# Fitting an antibody to QueD

The binder, an antibody Fv, covers a surface of helices and neighboring loops on 6-carboxytetrahydropterin synthase QueD from Ignisphaera aggregans. Charged, polar and hydrophobic side chains lie close together there.

Target sequence: MRYRVGVREYFSAAHRIENHQGPCRNLHGHTYIVDVEVESNSLSEMNMVIDIILLKKIARDAIEVLDHTYLNEVFRDKNVTSELIATYILERICTSLKALGITFLGIKVRIYESPTSWIEVEYP

Starting design: VH: EVHLVESGGALVKPGGSLKLSCAASGFTFDSVVLSWVRQTPDKRLEWVATILPTNSLKYYPDSVKGQFTISRDNAKNTLYLQMSSLKSEDTAMYYCSILNFYDNVYWGQGTSVTVSS VL: DVLMTQTPLSLPVSLGDQASISCKSSQSLQYSGGKASFEWYLQKPGQSPKLLVYKTSDLASGVPDRFSGSGSGTDFTLKISRVEAEDLGTYYCFQKLQNSSAFGGGTKLEIK

Co-folded model of the target and the binder:
Amino acid sequence: MRYRVGVREYFSAAHRIENHQGPCRNLHGHTYIVDVEVESNSLSEMNMVIDIILLKKIARDAIEVLDHTYLNEVFRDKNVTSELIATYILERICTSLKALGITFLGIKVRIYESPTSWIEVEYP
Amino acid sequence: EVHLVESGGALVKPGGSLKLSCAASGFTFDSVVLSWVRQTPDKRLEWVATILPTNSLKYYPDSVKGQFTISRDNAKNTLYLQMSSLKSEDTAMYYCSILNFYDNVYWGQGTSVTVSS
Amino acid sequence: DVLMTQTPLSLPVSLGDQASISCKSSQSLQYSGGKASFEWYLQKPGQSPKLLVYKTSDLASGVPDRFSGSGSGTDFTLKISRVEAEDLGTYYCFQKLQNSSAFGGGTKLEIK
């Protein structure tokens, strides 16, 4: 059996894309919608991949450091993109899951650029 | 190089309070899960608290729940353990640790707490 | 809370002997196809504990292949195929479950 558990979170932040020509070159504020998914083929003694309430808290913790920030300060000397943000969030979630001893096959983070467009990163 | 340095250990009387500190350097402090582990005089190891990268989630064993509070100040790269209502069985060497930093574990050298009347 | 029962408490050996240390968990680590978050540490006198094995059977960096970890469910074992002087000290098992963690009581590996 394969199981997937997912939660949705959001945060607001600003960034500037310095090497882009056109309107994206200026400072932009965004609300980011973030989906986090954990996949496993095993269940805990409580018959869960992970408690959904716990996963939501881990996802919130991973995102909180970005909320109400200037992302160019977080990602110094880089063009800030949804791919970079999603990778950063995934790495923080992975660290917390490993430290809590939670077994998983994979982690997936999706960031929505619009209701109809998104960027997704998966580990492994 | 990862460094964890505990401080604040002391001799205290039963019922007293103590706040331990752990100063951290050599890594991105706000990206790691941190723990306190104690070693009692008979050499037993006991996990006593864990905190996620922010102050959002904290975990304790039943033996110290309601007695100890873990916290962190990510601006100062410092982890804390507030201990209250101390008892003789709380006598131990207290270690600050990173339990799973990408398959590596890091421990400080510890700070000694003695609870004696 | 999880209780870890570690045996033996003392393990006297001669150099070159095989050694085996056992831990039993009060709760089953139910998983299929995956490795449990189960660890083994060695503490030498005057030092902090050092990680030997993680995820039940994976050797930590720099740990020689004479060490091996195994187990599933409630029962976990650390084996040393040929004990060397540097292996002497106290061994601890450690189990993580989401909101609970526990060490075993320790096994002192010492010369007969």

All structures and binding effects described here come from computation, and none from experiment. Binder residues are marked VH or VL, and unmarked residues belong to the target. Numbering is sequential along each chain.

## VH N100E

In CDR-H3, VH Asn100 rests against Lys98 and hydrogen-bonds to its backbone. What happens with glutamate?

Prediction: Predicted affinity decreases sharply, and no reliable binding mode emerges. Glutamate's charge might suit lysine, but its side chain cannot donate a hydrogen bond, which may matter more.

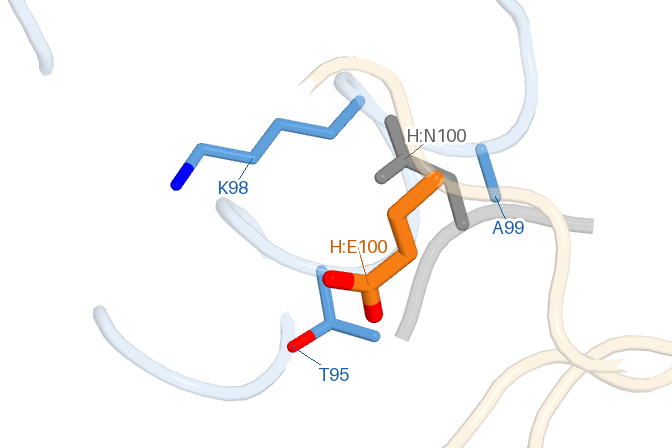
VH N100E near Thr95, Lys98 and Ala99, with the old side chain gray, the new one orange and target residues blue. The close-ups each come from a single predicted structure, whose polar contacts are dashed; the text counts only contacts that most of the models share.

## VL Q30M

VL Gln30 in CDR-L1 only grazes Leu43 and Ser44. Does methionine make a difference?

Prediction: Predicted affinity is about the same, so glutamine stays. Methionine finds no lasting contact, and probably had little to replace.

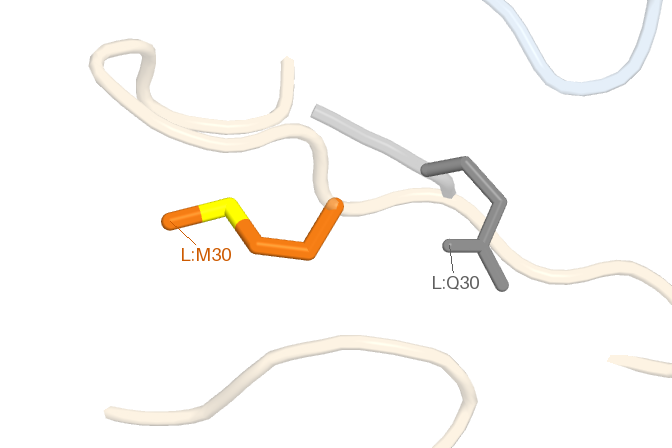
VL Q30M, with the old binder overlaid on the new pose.

## VL S32N

VL Ser32, also in CDR-L1, brushes Asn41 and Ser42. How does asparagine compare?

Prediction: Predicted affinity is higher, making this the best design so far. Asparagine hydrogen-bonds to Ser40, Thr103 and the backbones of Asn41 and Thr103, and lies against Phe104 and Leu105. Its longer amide side chain seems to reach polar partners that serine misses.

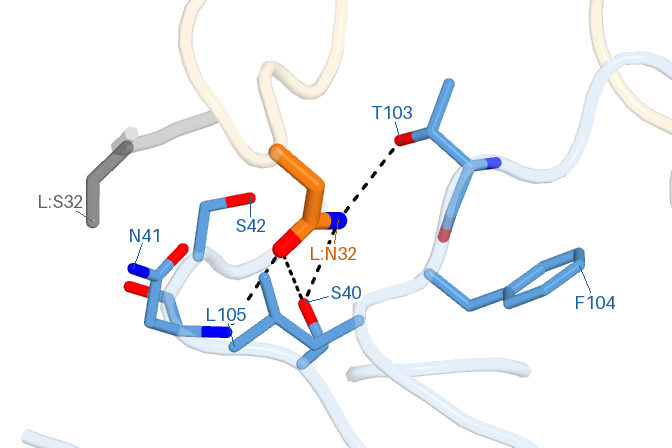
VL S32N among Ser40, Asn41 and Thr103, with the old binder overlaid on the new pose.

## VL S37K

VL Ser37 in CDR-L1 sits against Gly101. What does lysine do here?

Prediction: Predicted affinity is far lower, with no dependable pose, and serine stays. Lysine may be hard to accommodate in this design, though no contacts establish the cause.

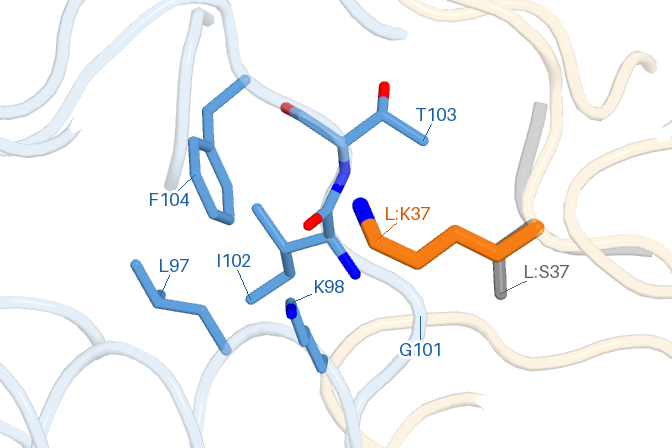
VL S37K placed on the earlier pose, near Lys98, Gly101 and Ile102.

## VL Q27Y

VL Gln27 in CDR-L1 just reaches Glu45. What follows from substituting tyrosine?

Prediction: Predicted affinity hardly moves, and the substitution is dropped. Tyrosine leans on Glu45, while VL Lys55 comes near the likewise positive Lys98, possibly offsetting any gain.

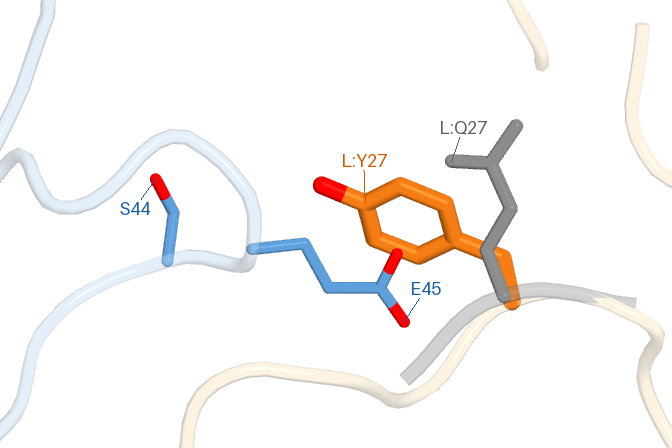
VL Q27Y beside Ser44 and Glu45.

## VH L57R

In CDR-H2, VH Leu57 lies against Lys57. How does arginine fare?

Prediction: There is a large decrease in predicted affinity, so leucine remains. No convincing complex forms, plausibly because a positive charge now faces the target's lysine in place of a nonpolar contact.

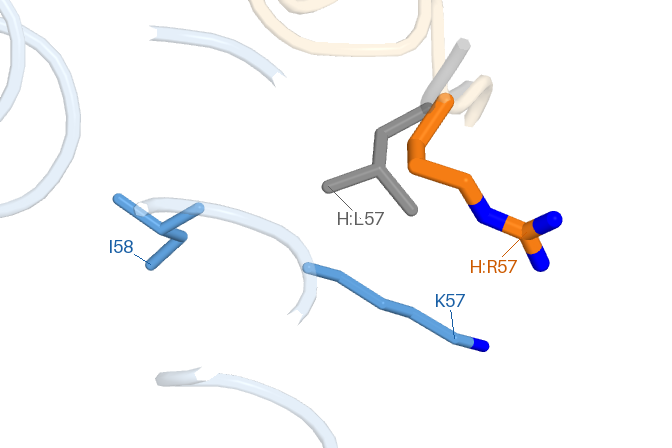
VH L57R placed on the earlier pose, near Lys57 and Ile58.

## VL Y31L

VL Tyr31 in CDR-L1 hydrogen-bonds through its backbone to Ser42. What changes with leucine?

Prediction: Predicted affinity decreases, and tyrosine is kept. The backbone bond survives, but VL Gln30 loses its backbone bond to Thr103 and VL Asn32 leaves Leu105. The cost may therefore lie in how the neighbors settle.

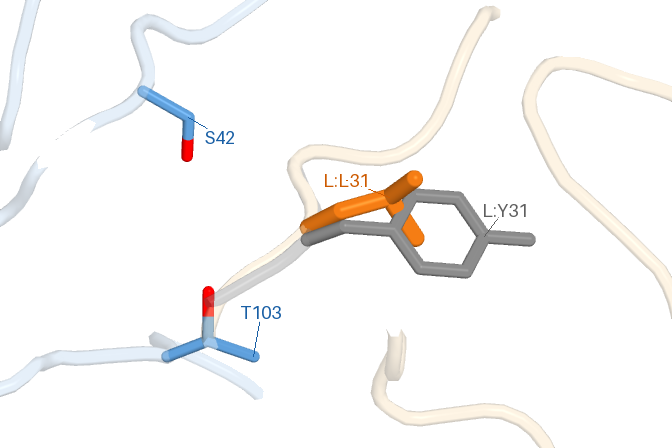
VL Y31L with Ser42 and Thr103.

## VL N32G

VL Asn32 bonds to Ser40, Asn41 and Thr103 and touches Phe104 and Leu105. What is the effect of glycine?

Prediction: Predicted affinity is lower, so asparagine stays. Glycine makes only glancing contacts, and VL Gln30 lets go of Ser42 and Leu43. New backbone bonds from VL Tyr31 and VL Gly33 apparently fail to compensate.

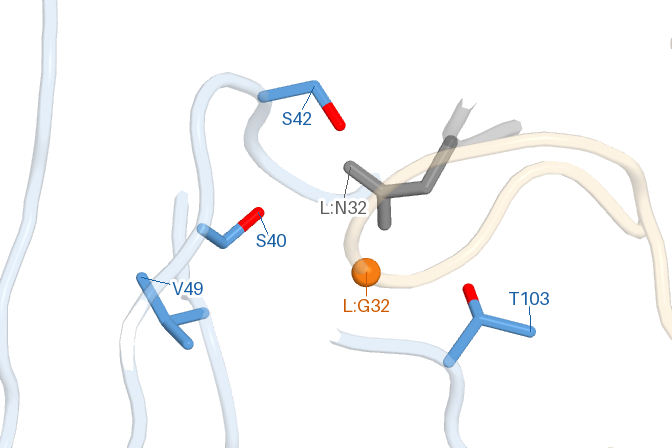
VL N32G near Ser40, Ser42 and Thr103, with the old binder overlaid on the new pose.

## VH N100L

In the best design so far, VH Asn100 contacts Lys98 and Ala99. How does the similarly sized leucine perform?

Prediction: Predicted affinity is much lower, the pose is uncertain, and asparagine remains. Since glutamate also fares badly, the site may need a compact, neutral, polar side chain.

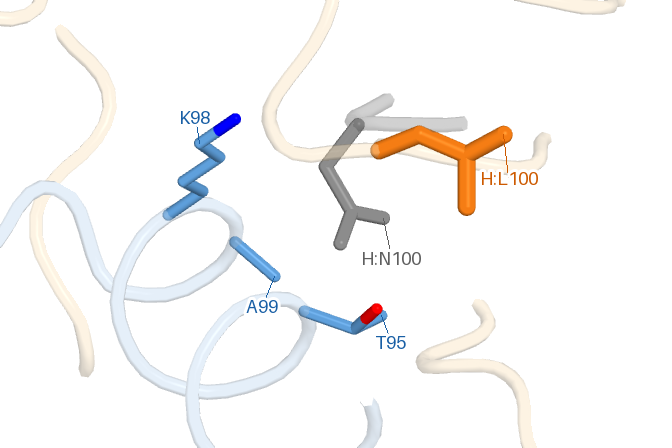
VH N100L placed on the earlier pose, near Thr95, Lys98 and Ala99.

## VL Q98F

In CDR-L3, VL Gln98 touches Leu54 and Ile102 and shares a backbone-to-backbone hydrogen bond with Leu100. What does phenylalanine change?

Prediction: Predicted affinity increases, and the substitution is carried forward. Those contacts persist, the ring also meets Leu100, and VH Leu52 reaches Ile58. A nonpolar side chain probably suits this hydrophobic patch better than an amide.

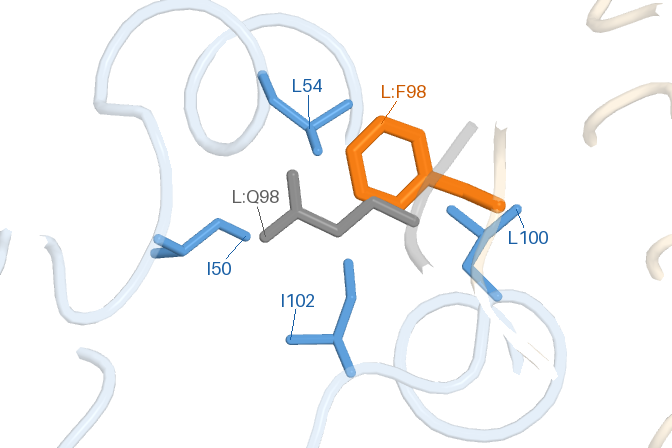
VL Q98F among Ile50, Leu54, Leu100 and Ile102.

## VH P53F

VH Pro53 in CDR-H2 rests on Asp61. What happens when phenylalanine takes its place?

Prediction: Predicted affinity is higher, and this becomes the best design so far. The new residue's backbone hydrogen-bonds to Asp61, and its ring lies against Arg92 and Thr95. The pose shifts, bringing VH Thr54 to Glu64 and moving VH Leu52 from Ile58 and Asp61 to Ser96. Both the ring and the backbone NH, which proline lacks, may contribute.

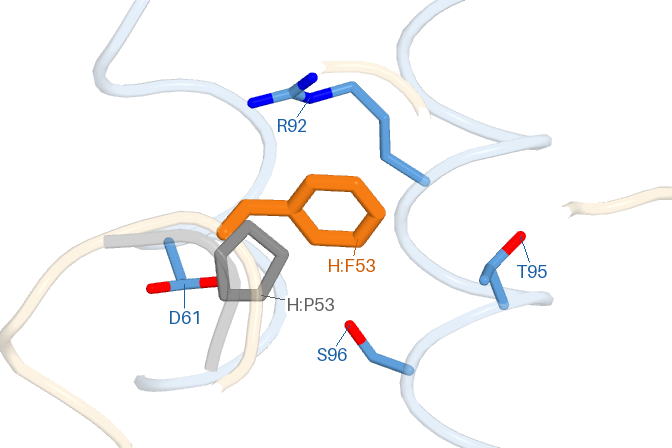
VH P53F with Asp61, Arg92 and Thr95.

## VL F98W

VL Phe98 contacts Leu54, Leu100 and Ile102. How does the larger tryptophan compare?

Prediction: Predicted affinity is essentially unchanged, and phenylalanine stays. Tryptophan keeps Leu54, Leu100 and the backbone bond but loses Ile102, so extra bulk appears to add nothing.

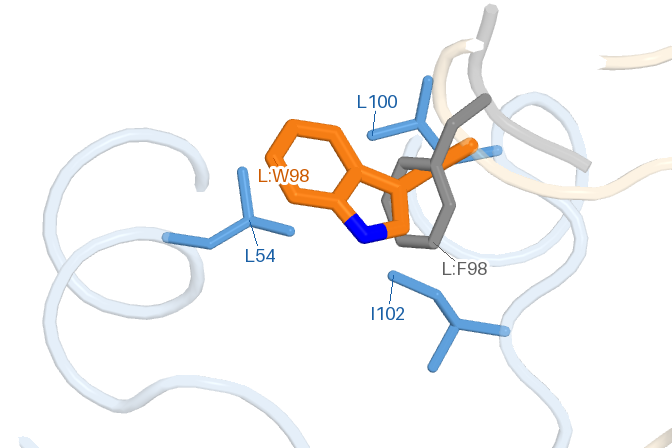
VL F98W beside Leu54, Leu100 and Ile102.

## VL N32G in the shifted pose

VL Asn32 now bonds to Ser42 and the Thr103 backbone and touches Leu43. What does glycine do in this setting?

Prediction: This time predicted affinity holds roughly level, and asparagine is retained. Glycine's own backbone bonds to Ser42 and Thr103, which it only grazed before, and this may cover for the missing amide.

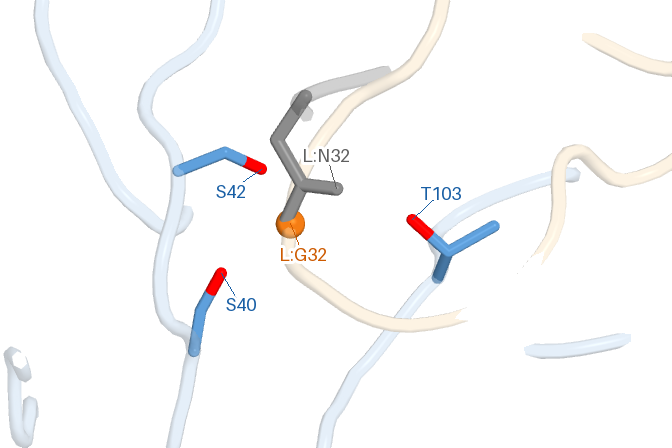
VL N32G near Ser40, Ser42 and Thr103, with the old binder overlaid on the new pose.

## VL S37R

VL Ser37 still sits against Gly101. What is the result with arginine?

Prediction: Predicted affinity stays about the same, and serine is kept. Arginine touches Lys98 and Gly101 and bonds to the Ile102 backbone, perhaps balancing its neighbors' lost contacts with Val49 and Ser42. Length and charge alone thus cannot explain the lysine result, which comes from an earlier design.

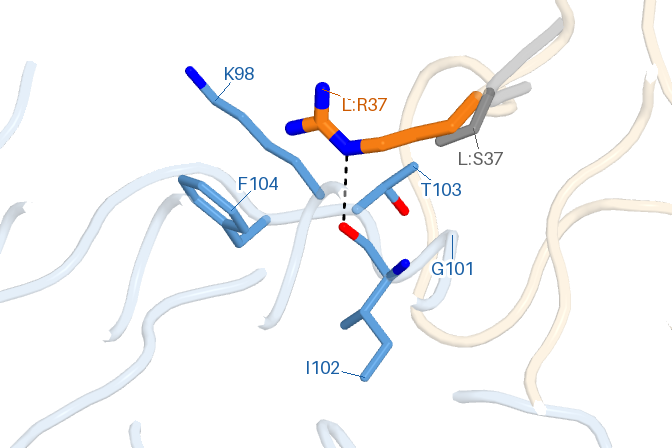
VL S37R with Lys98, Gly101 and Ile102.

## VL F98L

VL Phe98 spans Leu54, Leu100 and Ile102. What happens when leucine replaces the ring?

Prediction: There is little change in predicted affinity, so phenylalanine remains. Leucine misses Leu54 but retains Leu100, Ile102 and the backbone bond, suggesting that hydrophobicity matters more than aromaticity.

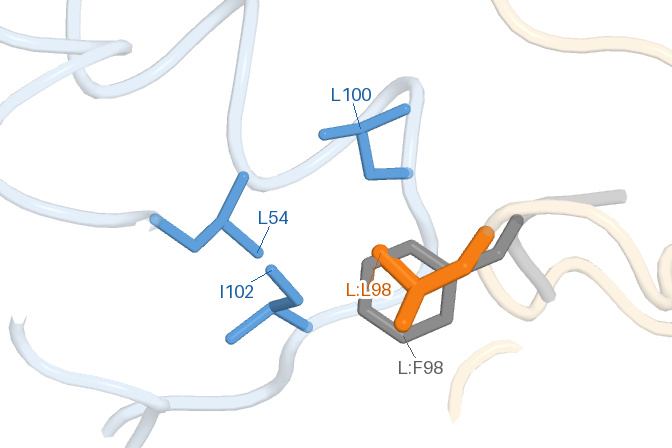
VL F98L beside Leu54, Leu100 and Ile102.

## VL Y31M

VL Tyr31 now touches Ser44, Val49 and Ile102 and bonds to the Val49 backbone. How does methionine fare?

Prediction: Predicted affinity is similar, and tyrosine stays. Methionine makes only a backbone bond to Ser42, but VL Gln30 gains bonds to Ser42 and contact with Leu43. That may supply compensation that the VL Y31L design lacks.

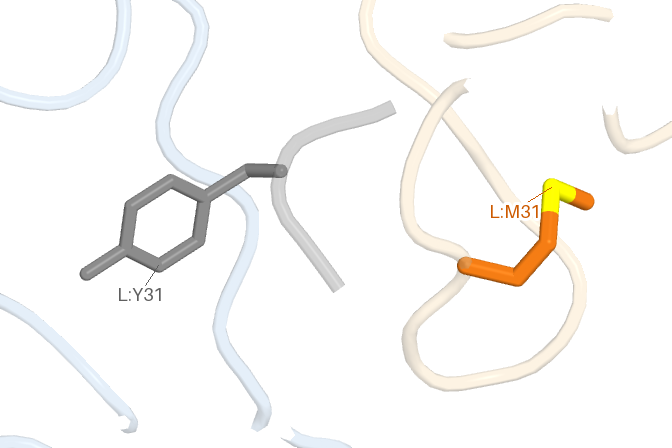
VL Y31M, with the old binder overlaid on the new pose.

## VH F53Y

VH Phe53 lies against Arg92 and Thr95, its backbone bonded to Asp61. Does tyrosine's hydroxyl matter?

Prediction: Predicted affinity is about equal, and the substitution is not adopted. Tyrosine keeps Asp61 and Arg92, while VH Leu99 picks up Thr95. The hydroxyl seems to find no partner.

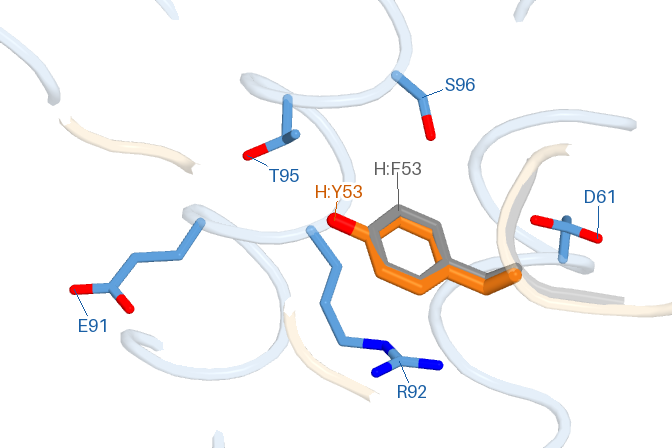
VH F53Y near Asp61, Arg92 and Thr95.

## VH P53F with VL S32N/Q98F

The best design overall carries these three substitutions. Its predicted affinity is far higher than the starting design's, and its interface is modelled with confidence.

Final design: VH: EVHLVESGGALVKPGGSLKLSCAASGFTFDSVVLSWVRQTPDKRLEWVATILFTNSLKYYPDSVKGQFTISRDNAKNTLYLQMSSLKSEDTAMYYCSILNFYDNVYWGQGTSVTVSS VL: DVLMTQTPLSLPVSLGDQASISCKSSQSLQYNGGKASFEWYLQKPGQSPKLLVYKTSDLASGVPDRFSGSGSGTDFTLKISRVEAEDLGTYYCFQKLFNSSAFGGGTKLEIK

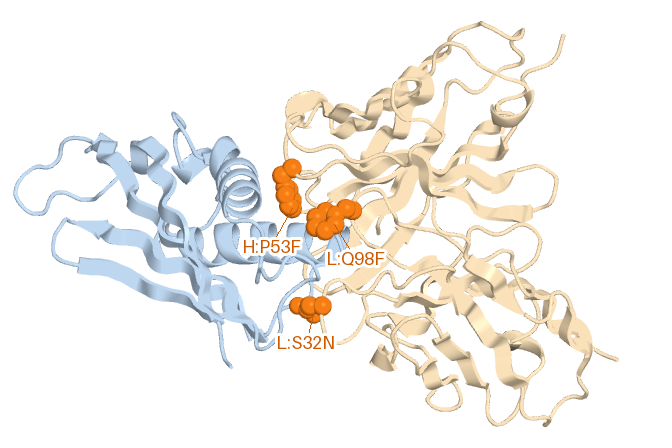
The final complex, with the target pale blue, the binder pale orange and the side chains changed by VH P53F and VL S32N/Q98F as orange spheres.

## What QueD wants from a binder

The predictions favor a hydrophobic side chain at VL 98, facing Leu54, Leu100 and Ile102; phenylalanine, tryptophan and leucine serve about equally. At VH 53 they favor an aromatic residue against Arg92, with a backbone free to bond to Asp61. In CDR-L1 they favor hydrogen bonds to Thr103 and the stretch around Ser42. Asparagine at VL 32 supplies these, although glycine suffices in the final pose.

The modelled interface also includes VH Thr54 bonded to Asp61, VH Phe101 against Glu91, Cys94 and Tyr123, and a salt bridge from VH Asp103 to Lys98, none of them tested by substitution.

The predictions argue against glutamate or leucine in place of VH Asn100, and against arginine in place of VH Leu57. Lysine at VL 37 and leucine at VL 31 are also best avoided, though their penalties may depend on the surrounding design.